# Designing a minibinder for a Mortierellaceae superoxide dismutase copper/zinc binding domain-containing protein

Target sequence: MVRNTFILSTLAALGCISMVLAQKPQTLEANVNTSGIKATFTFEPIDDSGDGAKVTINVVEGLTKKFAVLPKIGFEYHIHVKPAGPNNDCMATGGHLDPTNVGNAVCDPKTPEKCQEGDLSGKHGNLMPTEDGSIPEFSYVDKFIHFTGEASTITGRSVVIHNNGTKIACADILPQGESGSDSQRQSSITAGDSHTNGASADGRLSGNAVWMAMGTVGSGLMAGMMAL

Starting design: MTPEEQKDLAIYILDQLTEIIQNNPDRFTDEDREAASDVYEALMGKLRYNRPIDPEELERLRAKFGSPENEEQQVQLVHELLAEAAQ

All structures and binding effects described here are computed, not measured.

## R33F+D38E+M44L

Does R33F+D38E+M44L disrupt the binder's association with the target? Yes, severely, by prediction, so the starting design remains the running best. There, binder Arg33 hydrogen-bonds to the backbone of target Lys65 and Ala68 and rests against Pro71. Binder Asp38 forms a salt bridge with target Lys72, while binder Met44 has no stable contact. Phenylalanine cannot make arginine's hydrogen bonds, and glutamate moves the acidic group farther out. The variant has no reliable pose, however, and no single mutation can be blamed.

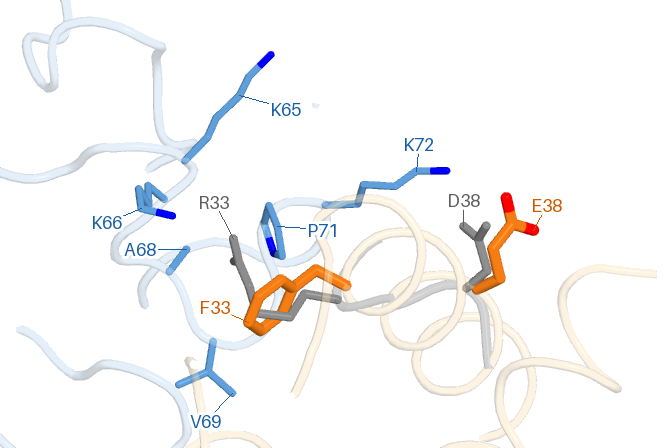
R33F and D38E on the earlier pose near target Lys65, Ala68, Pro71 and Lys72, with old side chains gray, new ones orange and target residues blue. The close-ups each come from a single predicted structure, whose polar contacts are dashed; a bond that most other predictions lack is treated as absent in the text.

## D30E+R33K+Y40L

Relative to the running best, would D30E+R33K+Y40L be expected to raise or lower binding? Lower it greatly, and the set is dropped. Binder Asp30 only grazes target Lys66, but binder Tyr40 lies against target Leu70 and Ile73, which a smaller leucine may cover less well. Lysine at binder position 33 keeps the charge but lacks arginine's broad, branched hydrogen-bonding group. Either loss could matter, and no dependable pose emerges to separate them.

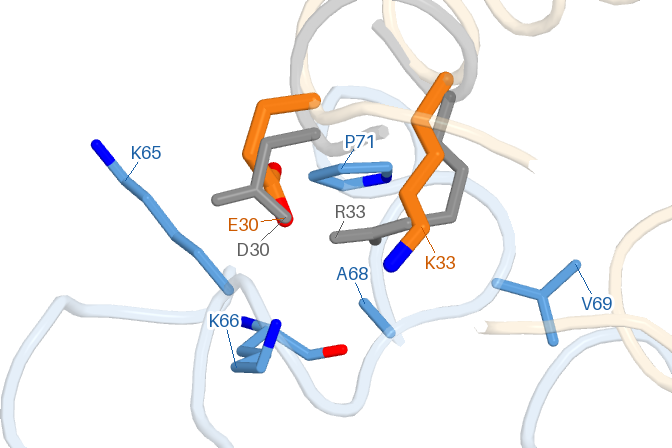
R33K and D30E on the earlier pose, near target Lys65, Lys66, Ala68 and Pro71.

## D38N

Does D38N help or hurt? It hurts predicted binding badly and is not kept. Binder Asn38 still touches target Lys72 and hydrogen-bonds to it, but the salt bridge is gone and the pose shifts. Since asparagine is nearly the size and shape of aspartate, the negative charge is probably what counts opposite this lysine.

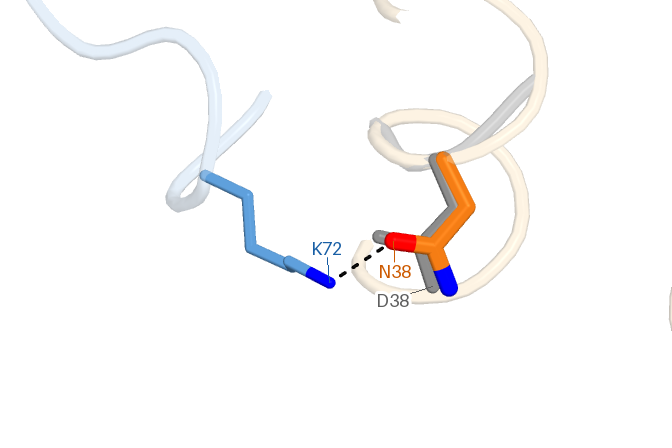
D38N beside target Lys72, with the old binder laid onto the new pose.

## R33Y

Does R33Y disrupt association? Yes, the predicted loss is large, and Arg33 stays in the binder. The variant finds no trustworthy pose. A tyrosine ring could in principle lie against target Pro71, but its lone hydroxyl is a poor substitute for a group that bonds to the backbone of both target Lys65 and Ala68. This mutation comes alone, so the loss traces to binder position 33.

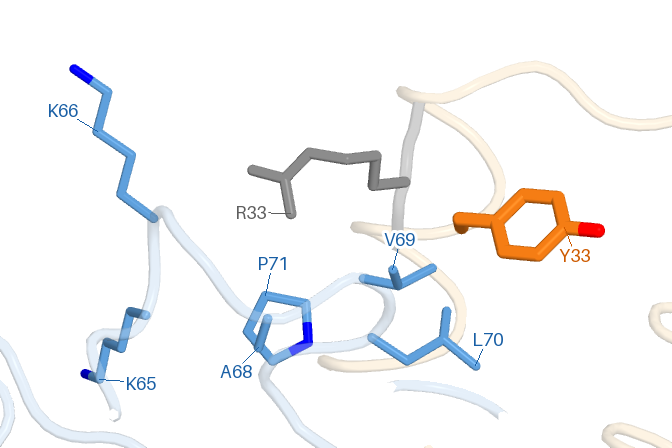
R33Y near target Lys65, Ala68 and Pro71.

## D15L+L43F+R48G

Would D15L+L43F+R48G be expected to raise or lower binding? Neither, most likely, so the running best stands. The binder takes a different pose, in which its Phe43 meets target Met222, Met225 and Met226, where Leu43 had no lasting partner. Binder Gly48 keeps only a trace of Arg48's contact with target Val106, and position 15 stays out of contact. A gain and a loss may cancel, though the new pose makes that uncertain.

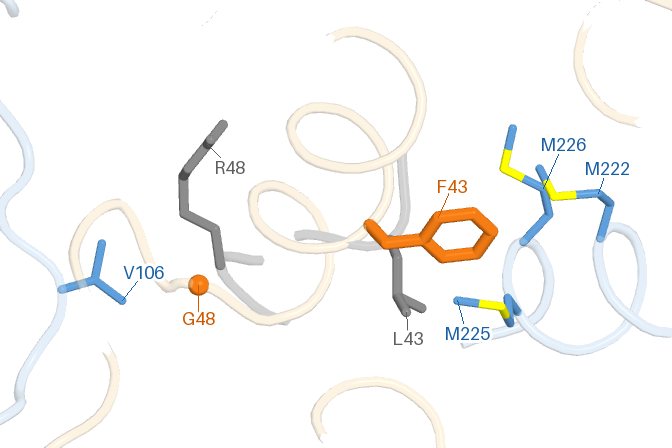
R48G and L43F with target Val106, Met222, Met225 and Met226, the old binder laid onto the new pose.

## I11M+R33V+M44T

Does I11M+R33V+M44T help or hurt? It hurts predicted binding heavily and is discarded. No pose can be assigned with confidence. Binder Ile11 and Met44 have no regular target contacts to lose, whereas a short, nonpolar valine cannot replace binder Arg33's bonds to the target backbone. That makes R33V the main suspect, although it is not tested alone.

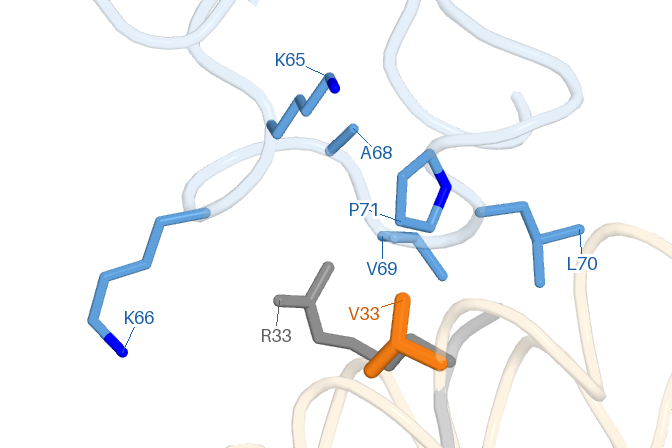
R33V on the earlier pose, near target Lys65, Ala68 and Pro71.

## M44H

Does M44H disrupt association? No, it is predicted to promote it, and this variant becomes the running best. Binder His44 brushes target Val106 and Val217, where methionine had no consistent contact. As the pose shifts, binder Arg48 gains a hydrogen bond to the backbone of target Gly122, and binder Gln22 loses one to target Thr166. The histidine's own contacts are so light that the benefit may come from how the binder sits.

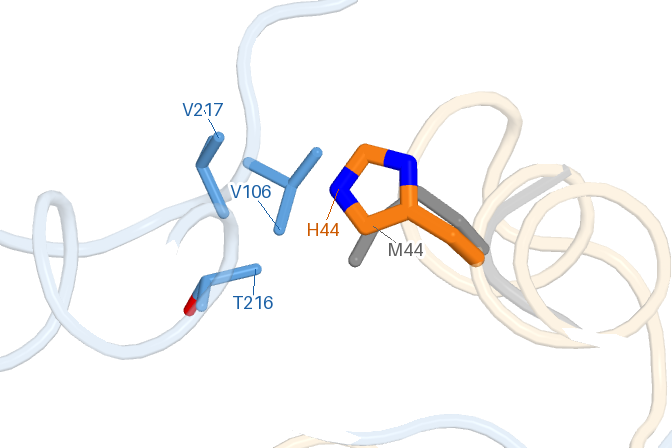
M44H near target Val106 and Val217, with the old binder laid onto the new pose.

## L14H+I21M+E41Q

Relative to the running best, should L14H+I21M+E41Q raise or lower binding? Lower it sharply, by prediction, and none of these mutations is kept. Binder Leu14 has no steady partner, Ile21 just reaches target Val69 and Leu70, and binder Glu41 skims target Ile73. Such faint contacts do not explain why the variant lacks a credible pose. Altered packing within the binder's own helices is one possibility.

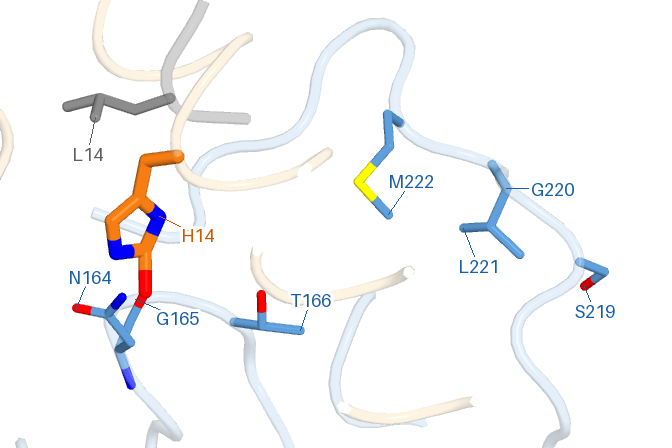
L14H near target Asn164, Thr166, Leu221 and Met222.

## L17Q+Y49N+E80Q

Does L17Q+Y49N+E80Q help or hurt? It hurts, with a large predicted loss, so the M44H design remains the running best. Binder Tyr49, in a loop, lies against target Asp108, Pro109 and Lys110, while Asn49 hardly reaches Lys110. In the shifted pose, binder Arg48 loses its bond to target Gly122, and binder Gln22 regains its bond to target Thr166. Binder positions 17 and 80 have no stable contact before or after, but a polar glutamine replacing Leu17 could unsettle the fold. The cause remains unresolved.

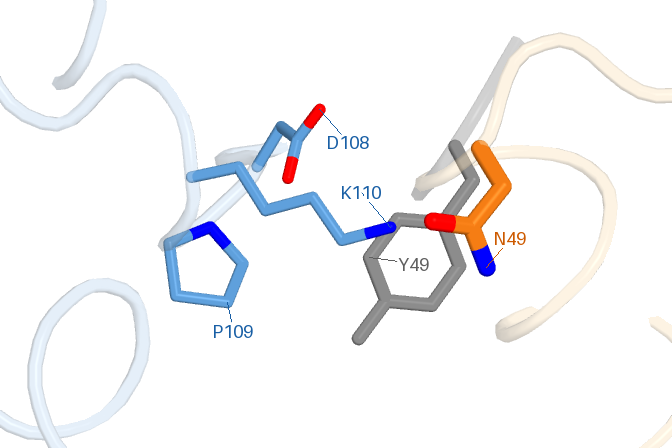
Y49N beside target Asp108, Pro109 and Lys110.

## P25M

Does P25M disrupt association? No, predicted association improves, and P25M joins M44H in the running best. Binder Pro25, in the loop after the first helix, has no lasting contact, but the longer, nonpolar methionine reaches target Val69. The pose adjusts so that binder Ile21 also meets Val69, binder Glu34 meets target Pro71, and binder Gln22 bonds to target Thr166. Binder Arg48 gives up its bond to target Gly122. Better hydrophobic cover for Val69 is a plausible source of the gain.

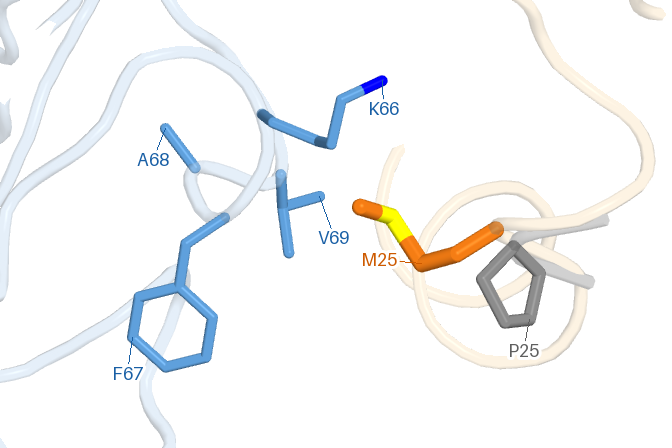
P25M near target Ala68 and Val69, with the old binder laid onto the new pose.

## R33A+K46T+R48Y

Would R33A+K46T+R48Y be expected to raise or lower binding? Lower it greatly, so the running best is unchanged. The variant has no reliable pose. Alanine removes the side chain with which binder Arg33 grips the target backbone, the likeliest cause given R33Y. Binder Lys46 has no regular partner, but Arg48 touches target Val106 and Pro109, so its replacement could contribute too.

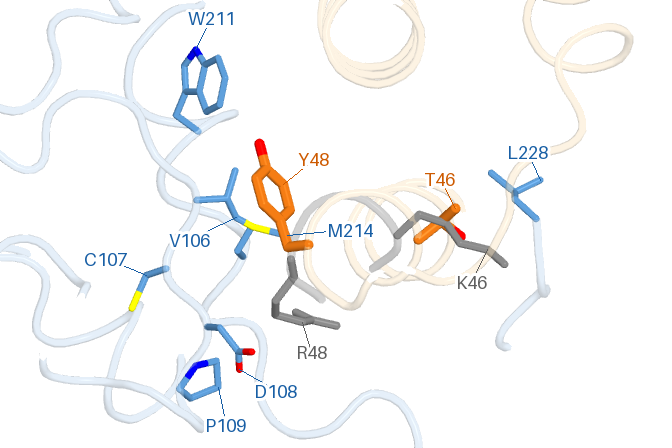
R48Y and K46T on the earlier pose, near target Val106, Asp108 and Pro109.

## Y49F

Does Y49F help or hurt? Neither, according to the prediction, and it is not adopted. Without the hydroxyl, binder residue 49 loses its contacts with target Asp108 and Lys110, and in the shifted pose binder Arg48 leaves target Pro109. These contacts appear to contribute little, which cautions against blaming the loss from L17Q+Y49N+E80Q on the missing tyrosine contacts.

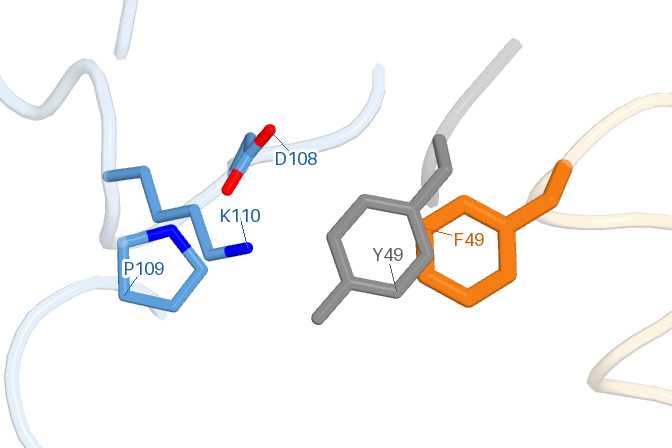
Y49F beside target Asp108, Pro109 and Lys110.

## G45W

Does G45W disrupt association? No, predicted association is about the same, and the running best keeps its glycine. The pose shifts, but neither glycine nor tryptophan at this position in the binder's second helix holds a contact with the target. A large hydrophobic ring seems to add nothing where it has no surface to cover.

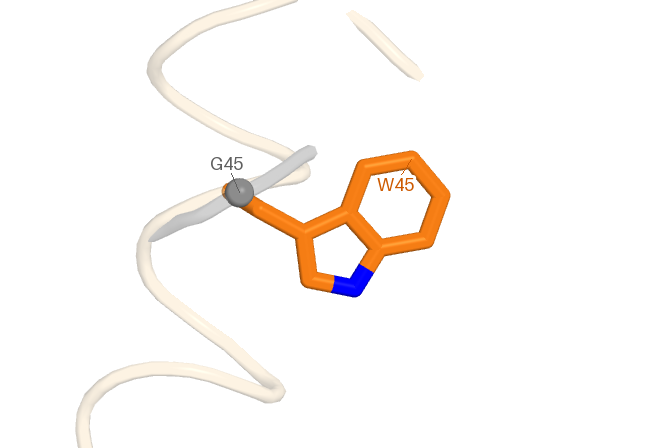
G45W, with no target residue close enough to be drawn.

## R33H

Relative to the running best, would R33H be expected to raise or lower binding? Lower it by a wide margin, and it is rejected. Binder His33 still touches target Pro71 and hydrogen-bonds to the backbone of target Val69, but the bonds to Lys65 and Ala68 are gone. The pose moves, and binder Glu34 loses target Pro71. A backbone bond alone seems insufficient: the site probably needs arginine's reach and multiple donors.

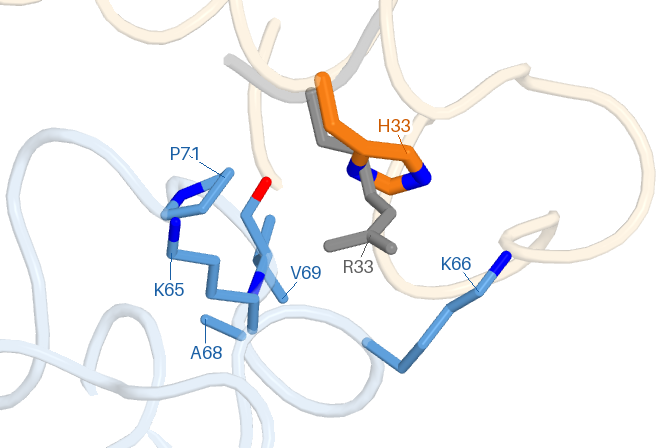
R33H near target Lys65, Ala68, Val69 and Pro71.

## L9A+R48K+Y49W

Does L9A+R48K+Y49W help or hurt? It helps predicted binding, and all three mutations enter the running best. Binder Lys48 lies against target Val106 and Val217, where arginine touched Val106 and Pro109. Binder Trp49 keeps target Asp108 and trades Lys110 for Val106, while binder position 9 remains out of contact. Fuller nonpolar cover of the two valines may explain the gain, but no mutation can be credited alone. It comes despite a shift that costs binder Thr18 a hydrogen bond to target Asn164 and brings binder Asp30 near the like-charged target Glu131.

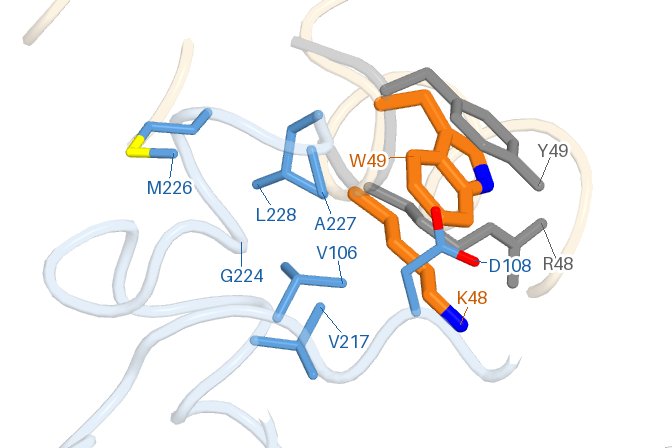
R48K and Y49W with target Val106, Asp108 and Val217, the old binder laid onto the new pose.

## M25A

Does M25A disrupt association? Yes, predicted binding weakens, so the binder keeps Met25. Alanine is too short to reach target Val69, and binder Ile21 also loses that contact as the pose shifts. Binder Thr18 regains a hydrogen bond to target Asn164, apparently without making up the difference. This suggests that P25M owes its benefit to the methionine side chain, beyond simply removing proline.

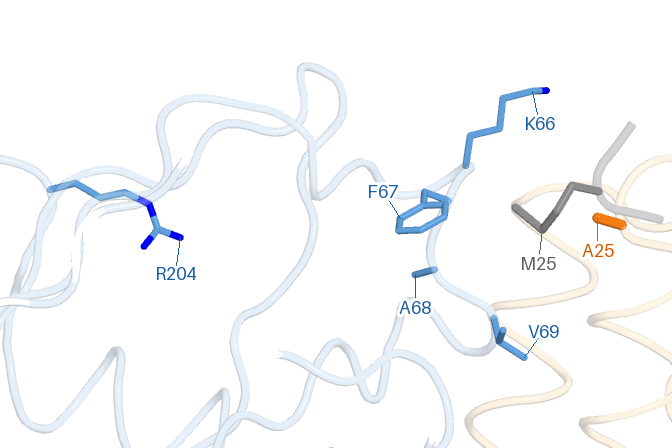
M25A near target Ala68 and Val69.

## R51P

Would R51P be expected to raise or lower binding? Lower it, most likely, and it is not kept. Neither residue at binder position 51 has a stable target contact. In the shifted pose, however, binder Trp49 loses target Val106, although binder Arg33 picks up target Val69. Proline restricts the backbone and may reshape the loop that presents the tryptophan.

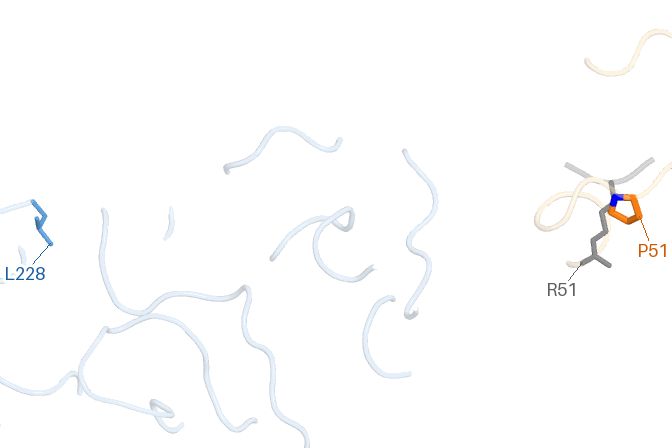
R51P near target Leu228.

## The final design

The best design overall comes from the L9A+R48K+Y49W step and also carries M44H and P25M. It is predicted to bind far better than the starting design, with a confidently modelled interface.

Final sequence: MTPEEQKDAAIYILDQLTEIIQNNMDRFTDEDREAASDVYEALHGKLKWNRPIDPEELERLRAKFGSPENEEQQVQLVHELLAEAAQ

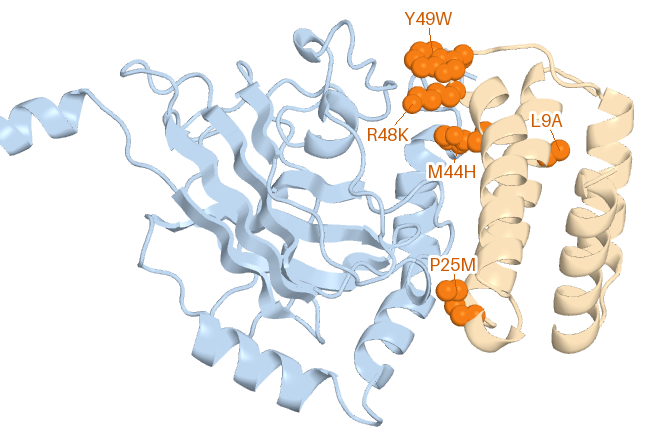
The whole final complex, with the target pale blue, the binder pale orange and side chains that differ from the start as orange spheres.

## What the predictions favor

Above all, the predictions favor two charged residues on the binder's second helix. Arg33 bonds to the backbone of target Lys65, Lys66 and Ala68 in the final model, and every variant replacing it fares far worse, including tyrosine and histidine tested alone. Asp38 pairs with target Lys72, where a neutral look-alike is not enough. Binder Glu34 and Ser37 also engage that lysine.

Around these anchors, the predictions favor nonpolar cover. A long side chain such as methionine at binder position 25 joins Ile21 over target Val69. Binder Tyr40 covers target Leu70 and Ile73, and binder Gln22 adds hydrogen bonds to target Asn164 and Thr166, though neither is tested alone. Toward target Val106 and Val217, the favored binder residues are His44 and, as part of one combined change, Lys48 and Trp49. This end appears more tolerant of substitution.

The changes to avoid are replacing binder Arg33, neutralizing Asp38, shortening Met25 and putting proline at position 51. Added bulk that never reaches the target, as at binder position 45, brings no predicted benefit.